The binder covers a surface of dynein light chain from Steinernema that spans a helix, neighboring strands and nearby loops, mixing nonpolar side chains with charged ones. It is a helical minibinder of 92 residues. All structures and binding outcomes here are predictions, with no measured affinity behind them.

Target sequence: MADAHMSIVKSTLTPTQKSFAIQCASESLEMYANNKSQLYKRIAREFNDKFGSGWQCCSDSDVECDEAICLKMDSTNIVIFKRKK

Starting binder: SSEEELKEYLEEIYKKLSKEELEKLIKKYAKLFLKEYKKKGKITKKALKYFKYFKYAYYIFFAKYGEDEEFKERAKIYYKYLKFFWKIIRKN

This is the structural model for those sequences.
Amino acid sequence: MADAHMSIVKSTLTPTQKSFAIQCASESLEMYANNKSQLYKRIAREFNDKFGSGWQCCSDSDVECDEAICLKMDSTNIVIFKRKK
Amino acid sequence: SSEEELKEYLEEIYKKLSKEELEKLIKKYAKLFLKEYKKKGKITKKALKYFKYFKYAYYIFFAKYGEDEEFKERAKIYYKYLKFFWKIIRKN
């Protein structure tokens, strides 16, 4: 059992969005642990499908957005956010 | 889909539970999953049901309490269970 780690660094999402972020990140990491591009793309697609357009996913924890969650899972930063308009 | 319906049903129930009640369910369904898998030697429909009950309870528990210093070690343990159960399911 390698170094398993999961934490919510910060979040401004609703409870429903937060739980889906955790589900989506956990399951995508199982699929694409060694392919970060596909990892982030899948998470963004799932969020857009569930909550409407405008969601993005990346590794940059310094994103400044009103609607965001920053997760750290194992050694991977996962930031899901909606850009301001 | 029937899984999306189950997910929504469980989430509505789990969101109303206390922290203690939710943790009891996480542990209960983890044990039931392993017991069924050990008994049958394969992933049955019943085992998959217990896994789904476990994982959705875990996602909500972590969303609500995973930031709390009090629970971070327990949340880490439940995450290890989740990863272990995924490995078992992938073998089947």
């Amino acid at each position: 059992m390698a170094d398993a780690h999961m934490s919510i660094v910060k979040s401004t999402l609703t409870p429903t969005q937060k739980s889906f972020a955790i589900q989506c990140a956990s399951e995508s990491l199982e699929m694409y642990a060694n392919n970060k591009s596909q990892l982030y793309k899948r998470i963004a697609r799932e969020f857009n499908d569930k909550f409407g357009s405008g969601w993005q996913c990346c590794s940059d924890s310094d994103v400044e957005c009103d609607e965001a969650i920053c997760l750290k899972m194992d050694s991977t930063n996962i930031v899901i956010f909606k850009r301001k308009k | 889909s029937s899984e999306e319906e189950l997910k929504e049903y469980l989430e509505e129930i789990y969101k109303k539970l206390s922290k203690e009640e939710l943790e009891k369910l996480i542990k209960k369904y983890a044990k039931l999953f392993l017991k069924e898998y050990k008994k049958k030697g394969k992933i049955t429909k019943k085992a998959l049901k217990y896994f789904k009950y476990f994982k959705y309870a875990y996602y909500i528990f972590f969303a609500k309490y995973g930031e709390d210093e009090e629970f971070k070690e327990r949340a880490k343990i439940y995450y290890k269970y989740l990863k272990f159960f995924w490995k078992i399911i992938r073998k089947n």

Each variant edits the incumbent, the best binder so far, and is compared with it.

The first variant changes tyrosine 79 to phenylalanine, and the calculation strongly disfavors it. In the binder's fourth helix, Tyr79 rests against target Ala4, His5, Met6 and Met73. With phenylalanine, the complex cannot be modelled reliably. Only a hydroxyl is removed, and the original contacts do not explain so large an effect.

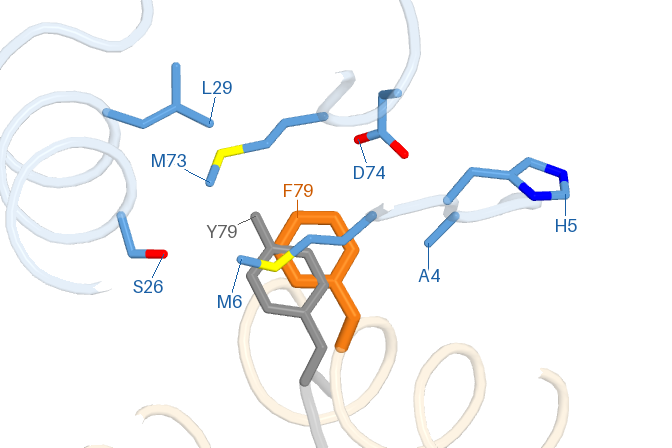
Tyrosine 79 to phenylalanine near target His5, Met6 and Met73, with the old side chain gray, the new one orange and target residues blue. Only one of the repeated predictions is pictured each time, with dashes for its possible hydrogen bonds; a bond that most other predictions lack is treated as absent in the text.

Changing tyrosine 59 to leucine scores far below the incumbent. From the third helix, Tyr59 lies against target Ile22 and Gln23 and hydrogen-bonds to Glu27. Leucine is shorter and has no hydroxyl, which may be why no dependable binding arrangement emerges.

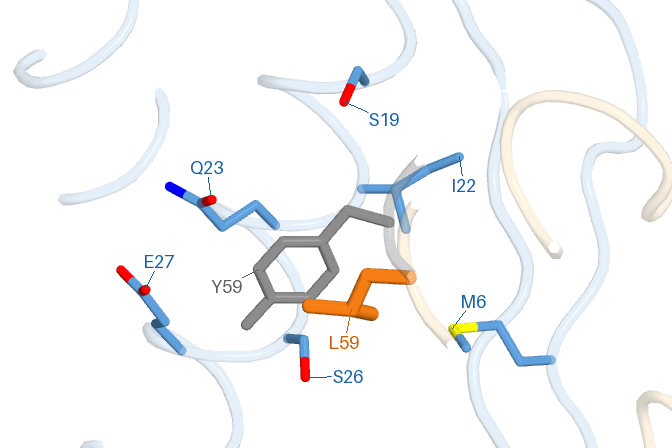
Tyrosine 59 to leucine beside target Ile22, Gln23 and Glu27.

Alanine 63 to isoleucine is predicted to be harmful. This third-helix position trades contact with target Lys18 for Ile22 while keeping Ser19. Some contacts form elsewhere, but binder Tyr59 loses its hydrogen bond to target Glu27. The branched side chain probably takes up enough room to shift the helices against each other.

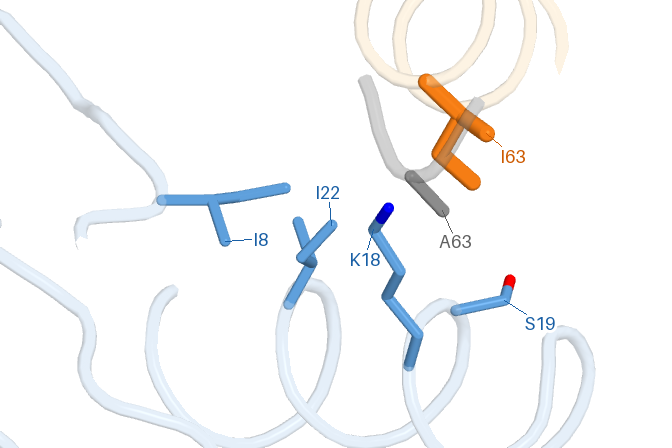
Alanine 63 to isoleucine near target Lys18, Ser19 and Ile22.

With lysine 55 to proline, the modelled interface deteriorates sharply. Lys55 forms a salt bridge with target Glu27, whereas the variant has no trustworthy placement. Proline removes the charge and may also distort the third helix, so either could be responsible.

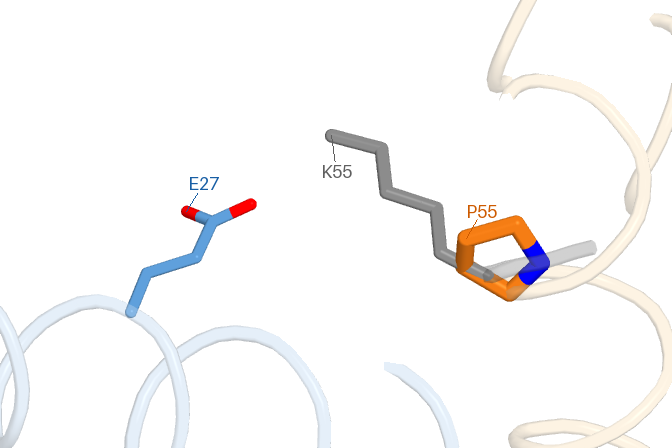
Lysine 55 to proline opposite target Glu27.

Tyrosine 59 to asparagine is heavily disfavored by the calculation, and the binder's position becomes uncertain. Asparagine can donate hydrogen bonds, but it is probably too short to cover target Ile22 and Gln23 and reach Glu27. Polarity alone does not seem to replace this tyrosine.

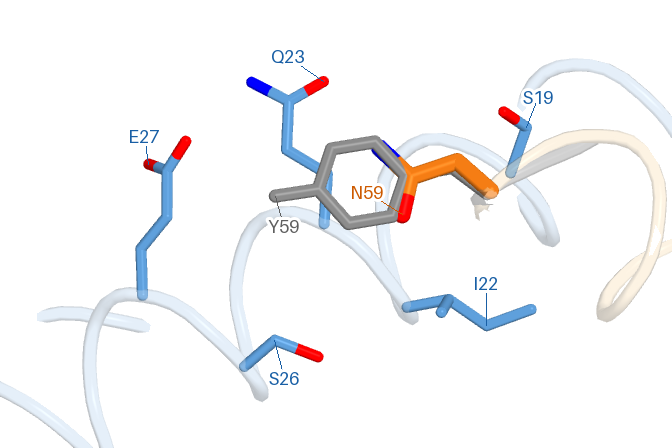
Tyrosine 59 to asparagine near target Ile22, Gln23 and Glu27.

Tyrosine 79 to methionine scores far below the incumbent. The model gives no reliable complex, so it is unclear what becomes of the contacts around target Met6 and Met73. A flexible nonpolar chain is not enough in this starting design.

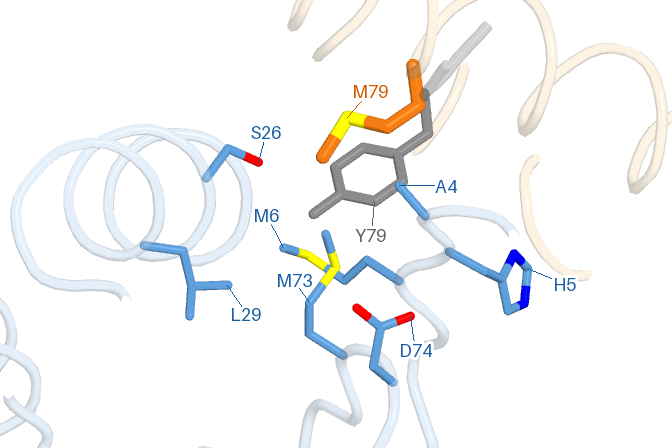
Tyrosine 79 to methionine by target His5, Met6 and Met73.

Tyrosine 79 to glutamate is predicted to be harmless. Glutamate gives up target Ala4 and Met73, keeps His5 and Met6, and hydrogen-bonds to the Met6 backbone. Binder Lys83 exchanges its salt bridge with target Asp74 for a hydrogen bond to the Ala4 backbone. New polar contacts may offset the lost packing, but without a gain the starting design remains the incumbent.

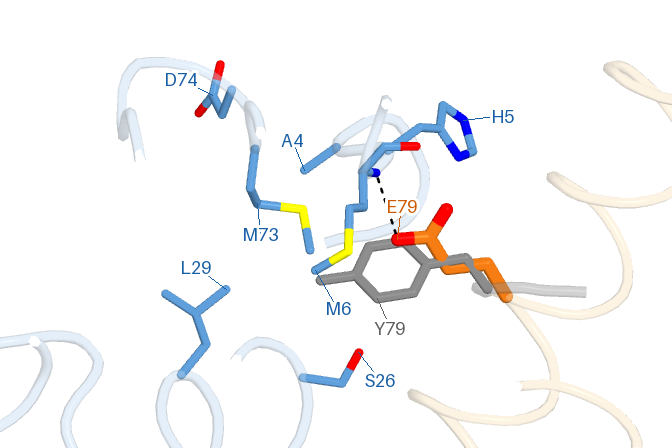
Tyrosine 79 to glutamate near target Ala4, His5 and Met6.

When tyrosine 81 changes to leucine, the modelled interface improves. Neither side chain at this fourth-helix position keeps in contact with the target. Elsewhere, binder Lys83 gains a salt bridge with target Glu30, and binder Glu4 loses one with target Lys50. The benefit is presumably indirect, perhaps through how the binder's helices settle together. Leu81 is carried forward.

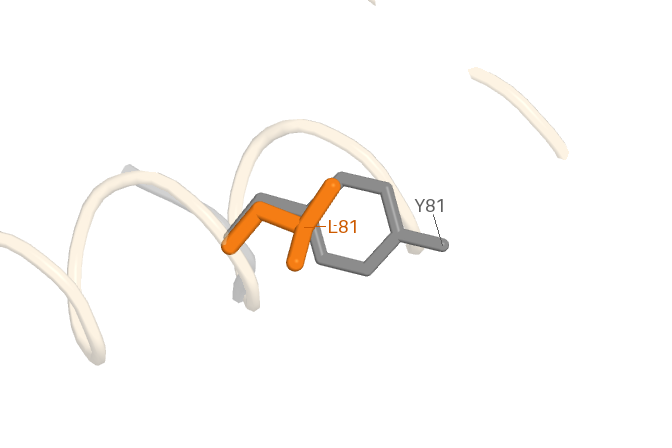
Tyrosine 81 to leucine, with no target residue close enough to be drawn.

Pairing tyrosine 56 to tryptophan with tyrosine 59 to phenylalanine is predicted to be very harmful. In the third helix, Tyr56 only grazes target Gln23, while Tyr59 covers Ile22, Gln23 and Glu27 and hydrogen-bonds to the last. The variant cannot be placed with confidence. Loss of the Tyr59 hydroxyl would fit the earlier results, but the bulky tryptophan could also be responsible.

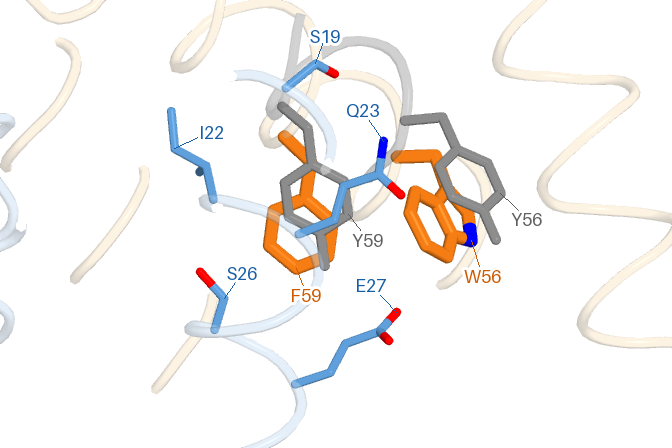
Tyrosine 56 to tryptophan and tyrosine 59 to phenylalanine near target Ile22, Gln23 and Glu27.

Tryptophan 86 to histidine scores below the incumbent. From the fourth helix, Trp86 lies across target Glu27 and Glu30, while histidine reaches only Glu30. Binder Tyr59 also stops packing against target Ile22 and Glu27. The smaller, more polar ring seems to cover this stretch of helix less well.

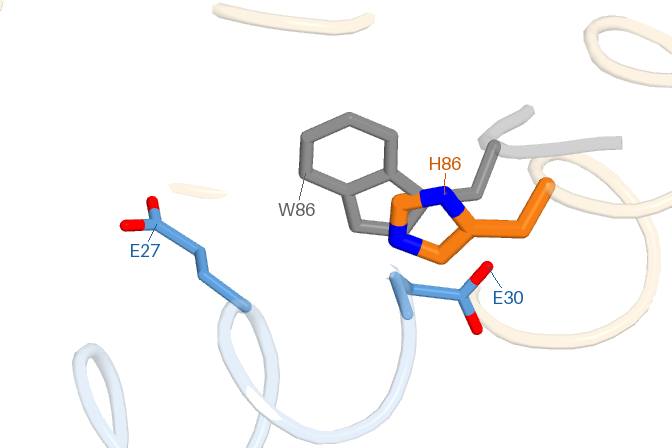
Tryptophan 86 to histidine beside target Glu27 and Glu30.

The calculation favors tryptophan 86 to phenylalanine. The new ring retains both target Glu27 and Glu30. Binder Lys80 gains contact with target Ala4, though binder Lys83 loses its bridge to Glu30. A compact nonpolar ring may sit more comfortably on the glutamates' methylene groups. Phe86 joins Leu81 in the incumbent.

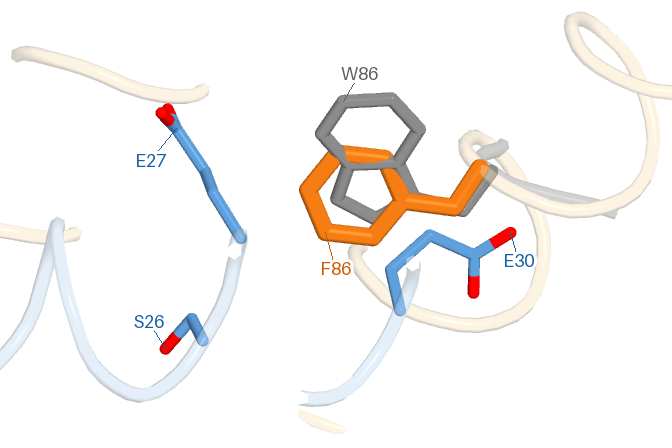
Tryptophan 86 to phenylalanine near target Ser26, Glu27 and Glu30.

Changing phenylalanine 86 to asparagine makes the modelled interface deteriorate severely. Asparagine touches target Glu30 but not Glu27, and binder Tyr59 loses both its packing and its hydrogen bond with Glu27. This suggests that a large ring at 86 helps hold that glutamate against Tyr59.

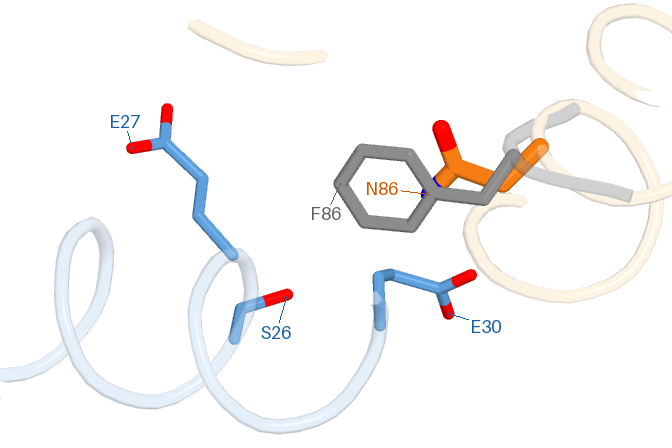
Phenylalanine 86 to asparagine near target Ser26, Glu27 and Glu30.

Phenylalanine 62 to tyrosine scores level with the incumbent and is not kept. In the third helix, Phe62 contacts target Met6, Ser7, Ile8 and Ile22. Tyrosine drops Ser7 and adds a hydrogen bond to the Met6 backbone. That bond may merely repay the cost of taking a hydroxyl out of water.

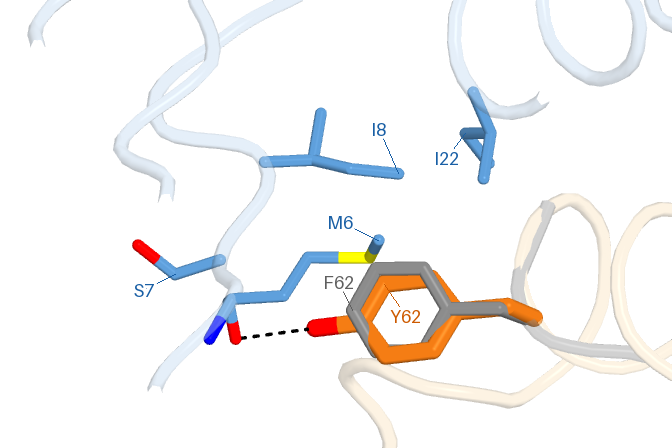
Phenylalanine 62 to tyrosine among target Met6, Ser7, Ile8 and Ile22.

Glutamate 4 to aspartate, together with phenylalanine 86 to histidine, is strongly disfavored by the calculation. In the first helix, Glu4 only brushes target Lys50, and aspartate makes no lasting contact. His86 keeps target Glu30 but loses Glu27, as does binder Tyr59. The resemblance to earlier variants points toward position 86, although the aspartate's share is unknown.

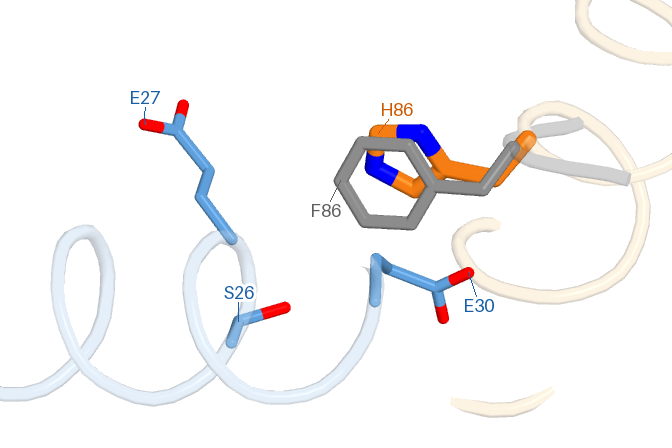
Phenylalanine 86 to histidine near target Ser26, Glu27 and Glu30.

Combining phenylalanine 62 to methionine with alanine 63 to glycine is predicted to be helpful. Met62 keeps only target Met6, and Gly63 merely skims Pro15, Lys18, Ser19 and Ile22. Binder Tyr59 gains a backbone hydrogen bond to target Ser19 and another hydrogen bond to Ser26. Binder Glu67 forms a salt bridge with target Lys18 but loses its bond to the Ile8 backbone. Less bulk may let the third helix settle closer, though neither edit can be credited alone. Both are carried forward.

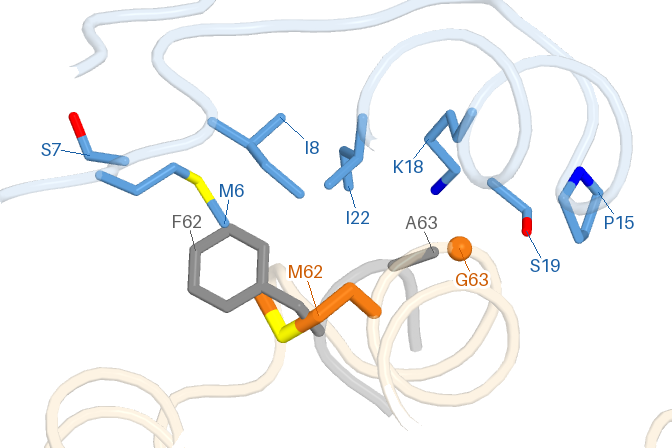
Phenylalanine 62 to methionine and alanine 63 to glycine near target Met6, Lys18, Ser19 and Ile22.

Tyrosine 79 to tryptophan leaves the modelled interface about as good as before. Tyr79 by now hydrogen-bonds to target Asp74. Tryptophan keeps that bond, adds one to the His5 backbone and reaches Ser26, Leu29 and Met73. However, binder Tyr59 loses its bond to target Ser26, and binder Lys83 loses a restored bridge to Glu30. The changes appear to cancel, and tyrosine stays.

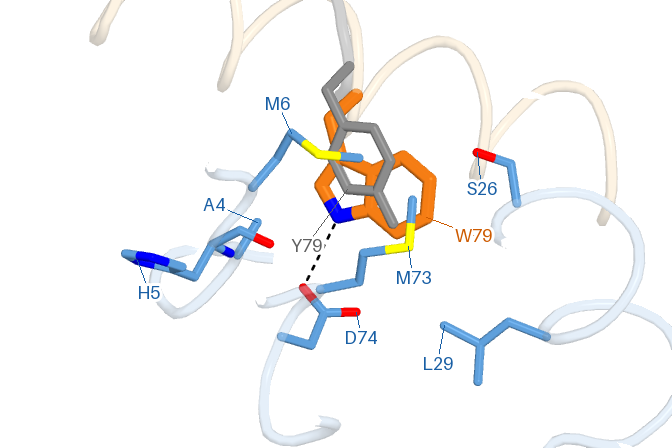
Tyrosine 79 to tryptophan among target His5, Met6, Leu29, Met73 and Asp74.

Glutamate 11 to valine with glutamate 67 to glutamine is predicted to be neutral. Position 11, in the first helix, has no steady contact either way. In a binder loop, Gln67 still touches target Ile8 and replaces the Lys18 salt bridge with a hydrogen bond, which may be an adequate substitute. Binder Lys7 loses its bond to target Gln23 but also escapes the like charge of Lys50. Neither edit is kept.

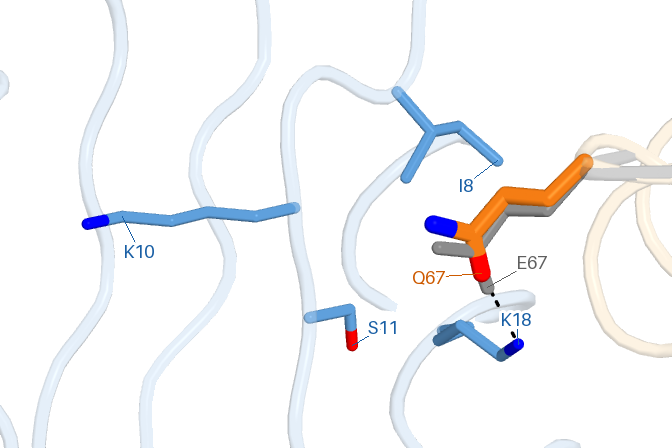
Glutamate 67 to glutamine near target Ile8 and Lys18.

Tyrosine 79 to phenylalanine, tried on the current incumbent, scores about even and is not adopted. Phenylalanine loses target Ala4 and Asp74 but keeps His5 and Met6 and gains Met73. The same edit was strongly disfavored in the starting design. The intervening edits may have made the interface less dependent on this side chain, so an outcome need not transfer between backgrounds.

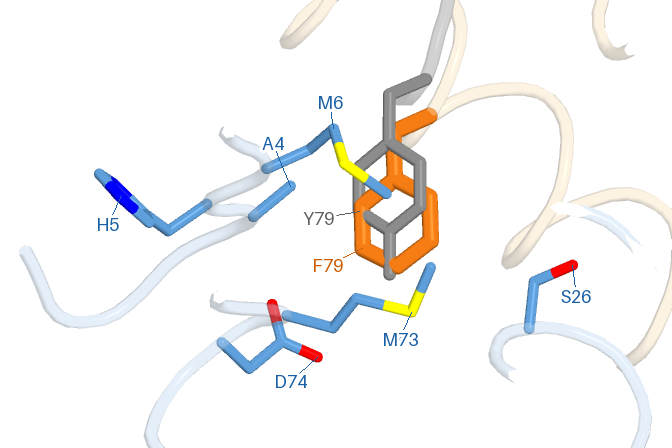
Tyrosine 79 to phenylalanine near target His5, Met6, Met73 and Asp74.

Glycine 66 to alanine is predicted to be harmless. The added methyl turns this loop position's glancing touch on target Ile8 into firmer contact, and binder Met62 reaches target Ile22. The extra packing is apparently too little to matter, and glycine remains.

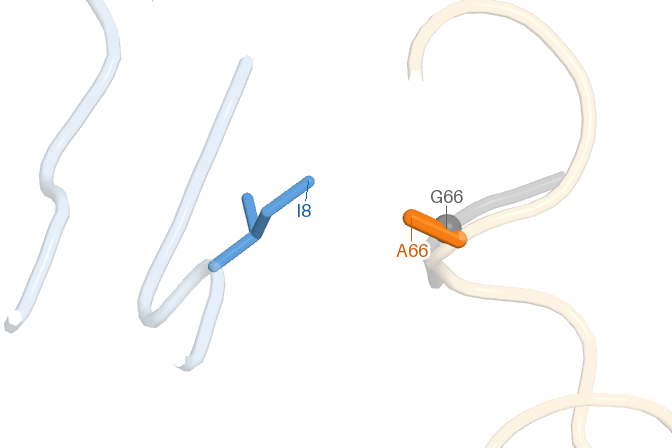
Glycine 66 to alanine beside target Ile8.

The best design overall therefore carries Met62, Gly63, Leu81 and Phe86. It scores far above the start, and its interface is predicted with confidence.

Final binder: SSEEELKEYLEEIYKKLSKEELEKLIKKYAKLFLKEYKKKGKITKKALKYFKYFKYAYYIFMGKYGEDEEFKERAKIYYKLLKFFFKIIRKN

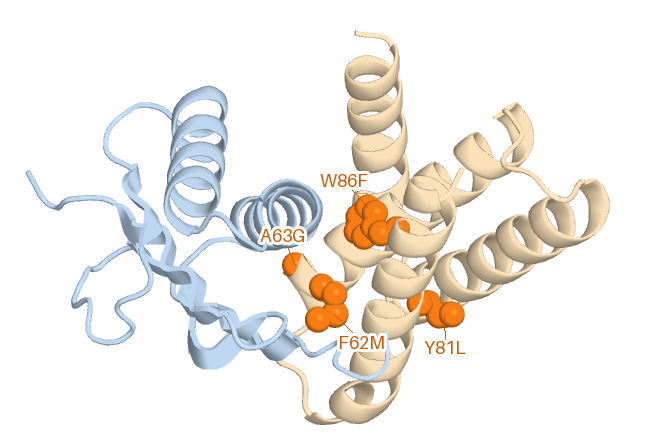
The final complex, with the target pale blue, the binder pale orange and side chains that differ from the start as orange spheres.

For this target, the predictions favor an interface built around its Glu27. Binder position 59 does best as tyrosine, whose ring covers target Ile22 and Gln23 and whose hydroxyl can reach Ser26 and Glu27. Position 86 calls for a largely nonpolar ring across target Glu27 and Glu30, preferably phenylalanine. Binder Lys55, Lys83 and Arg90 supply positive charge to the target's acidic residues, although their individual contributions are unresolved. Methionine at 62 with glycine at 63 is favored, as is leucine at 81, away from the interface. Position 79 consistently faces target His5 and Met6, with tyrosine a dependable choice and substitutes judged in context. The calculations advise against replacing Tyr59, putting proline at 55, crowding 63 with isoleucine, or placing histidine or asparagine at 86.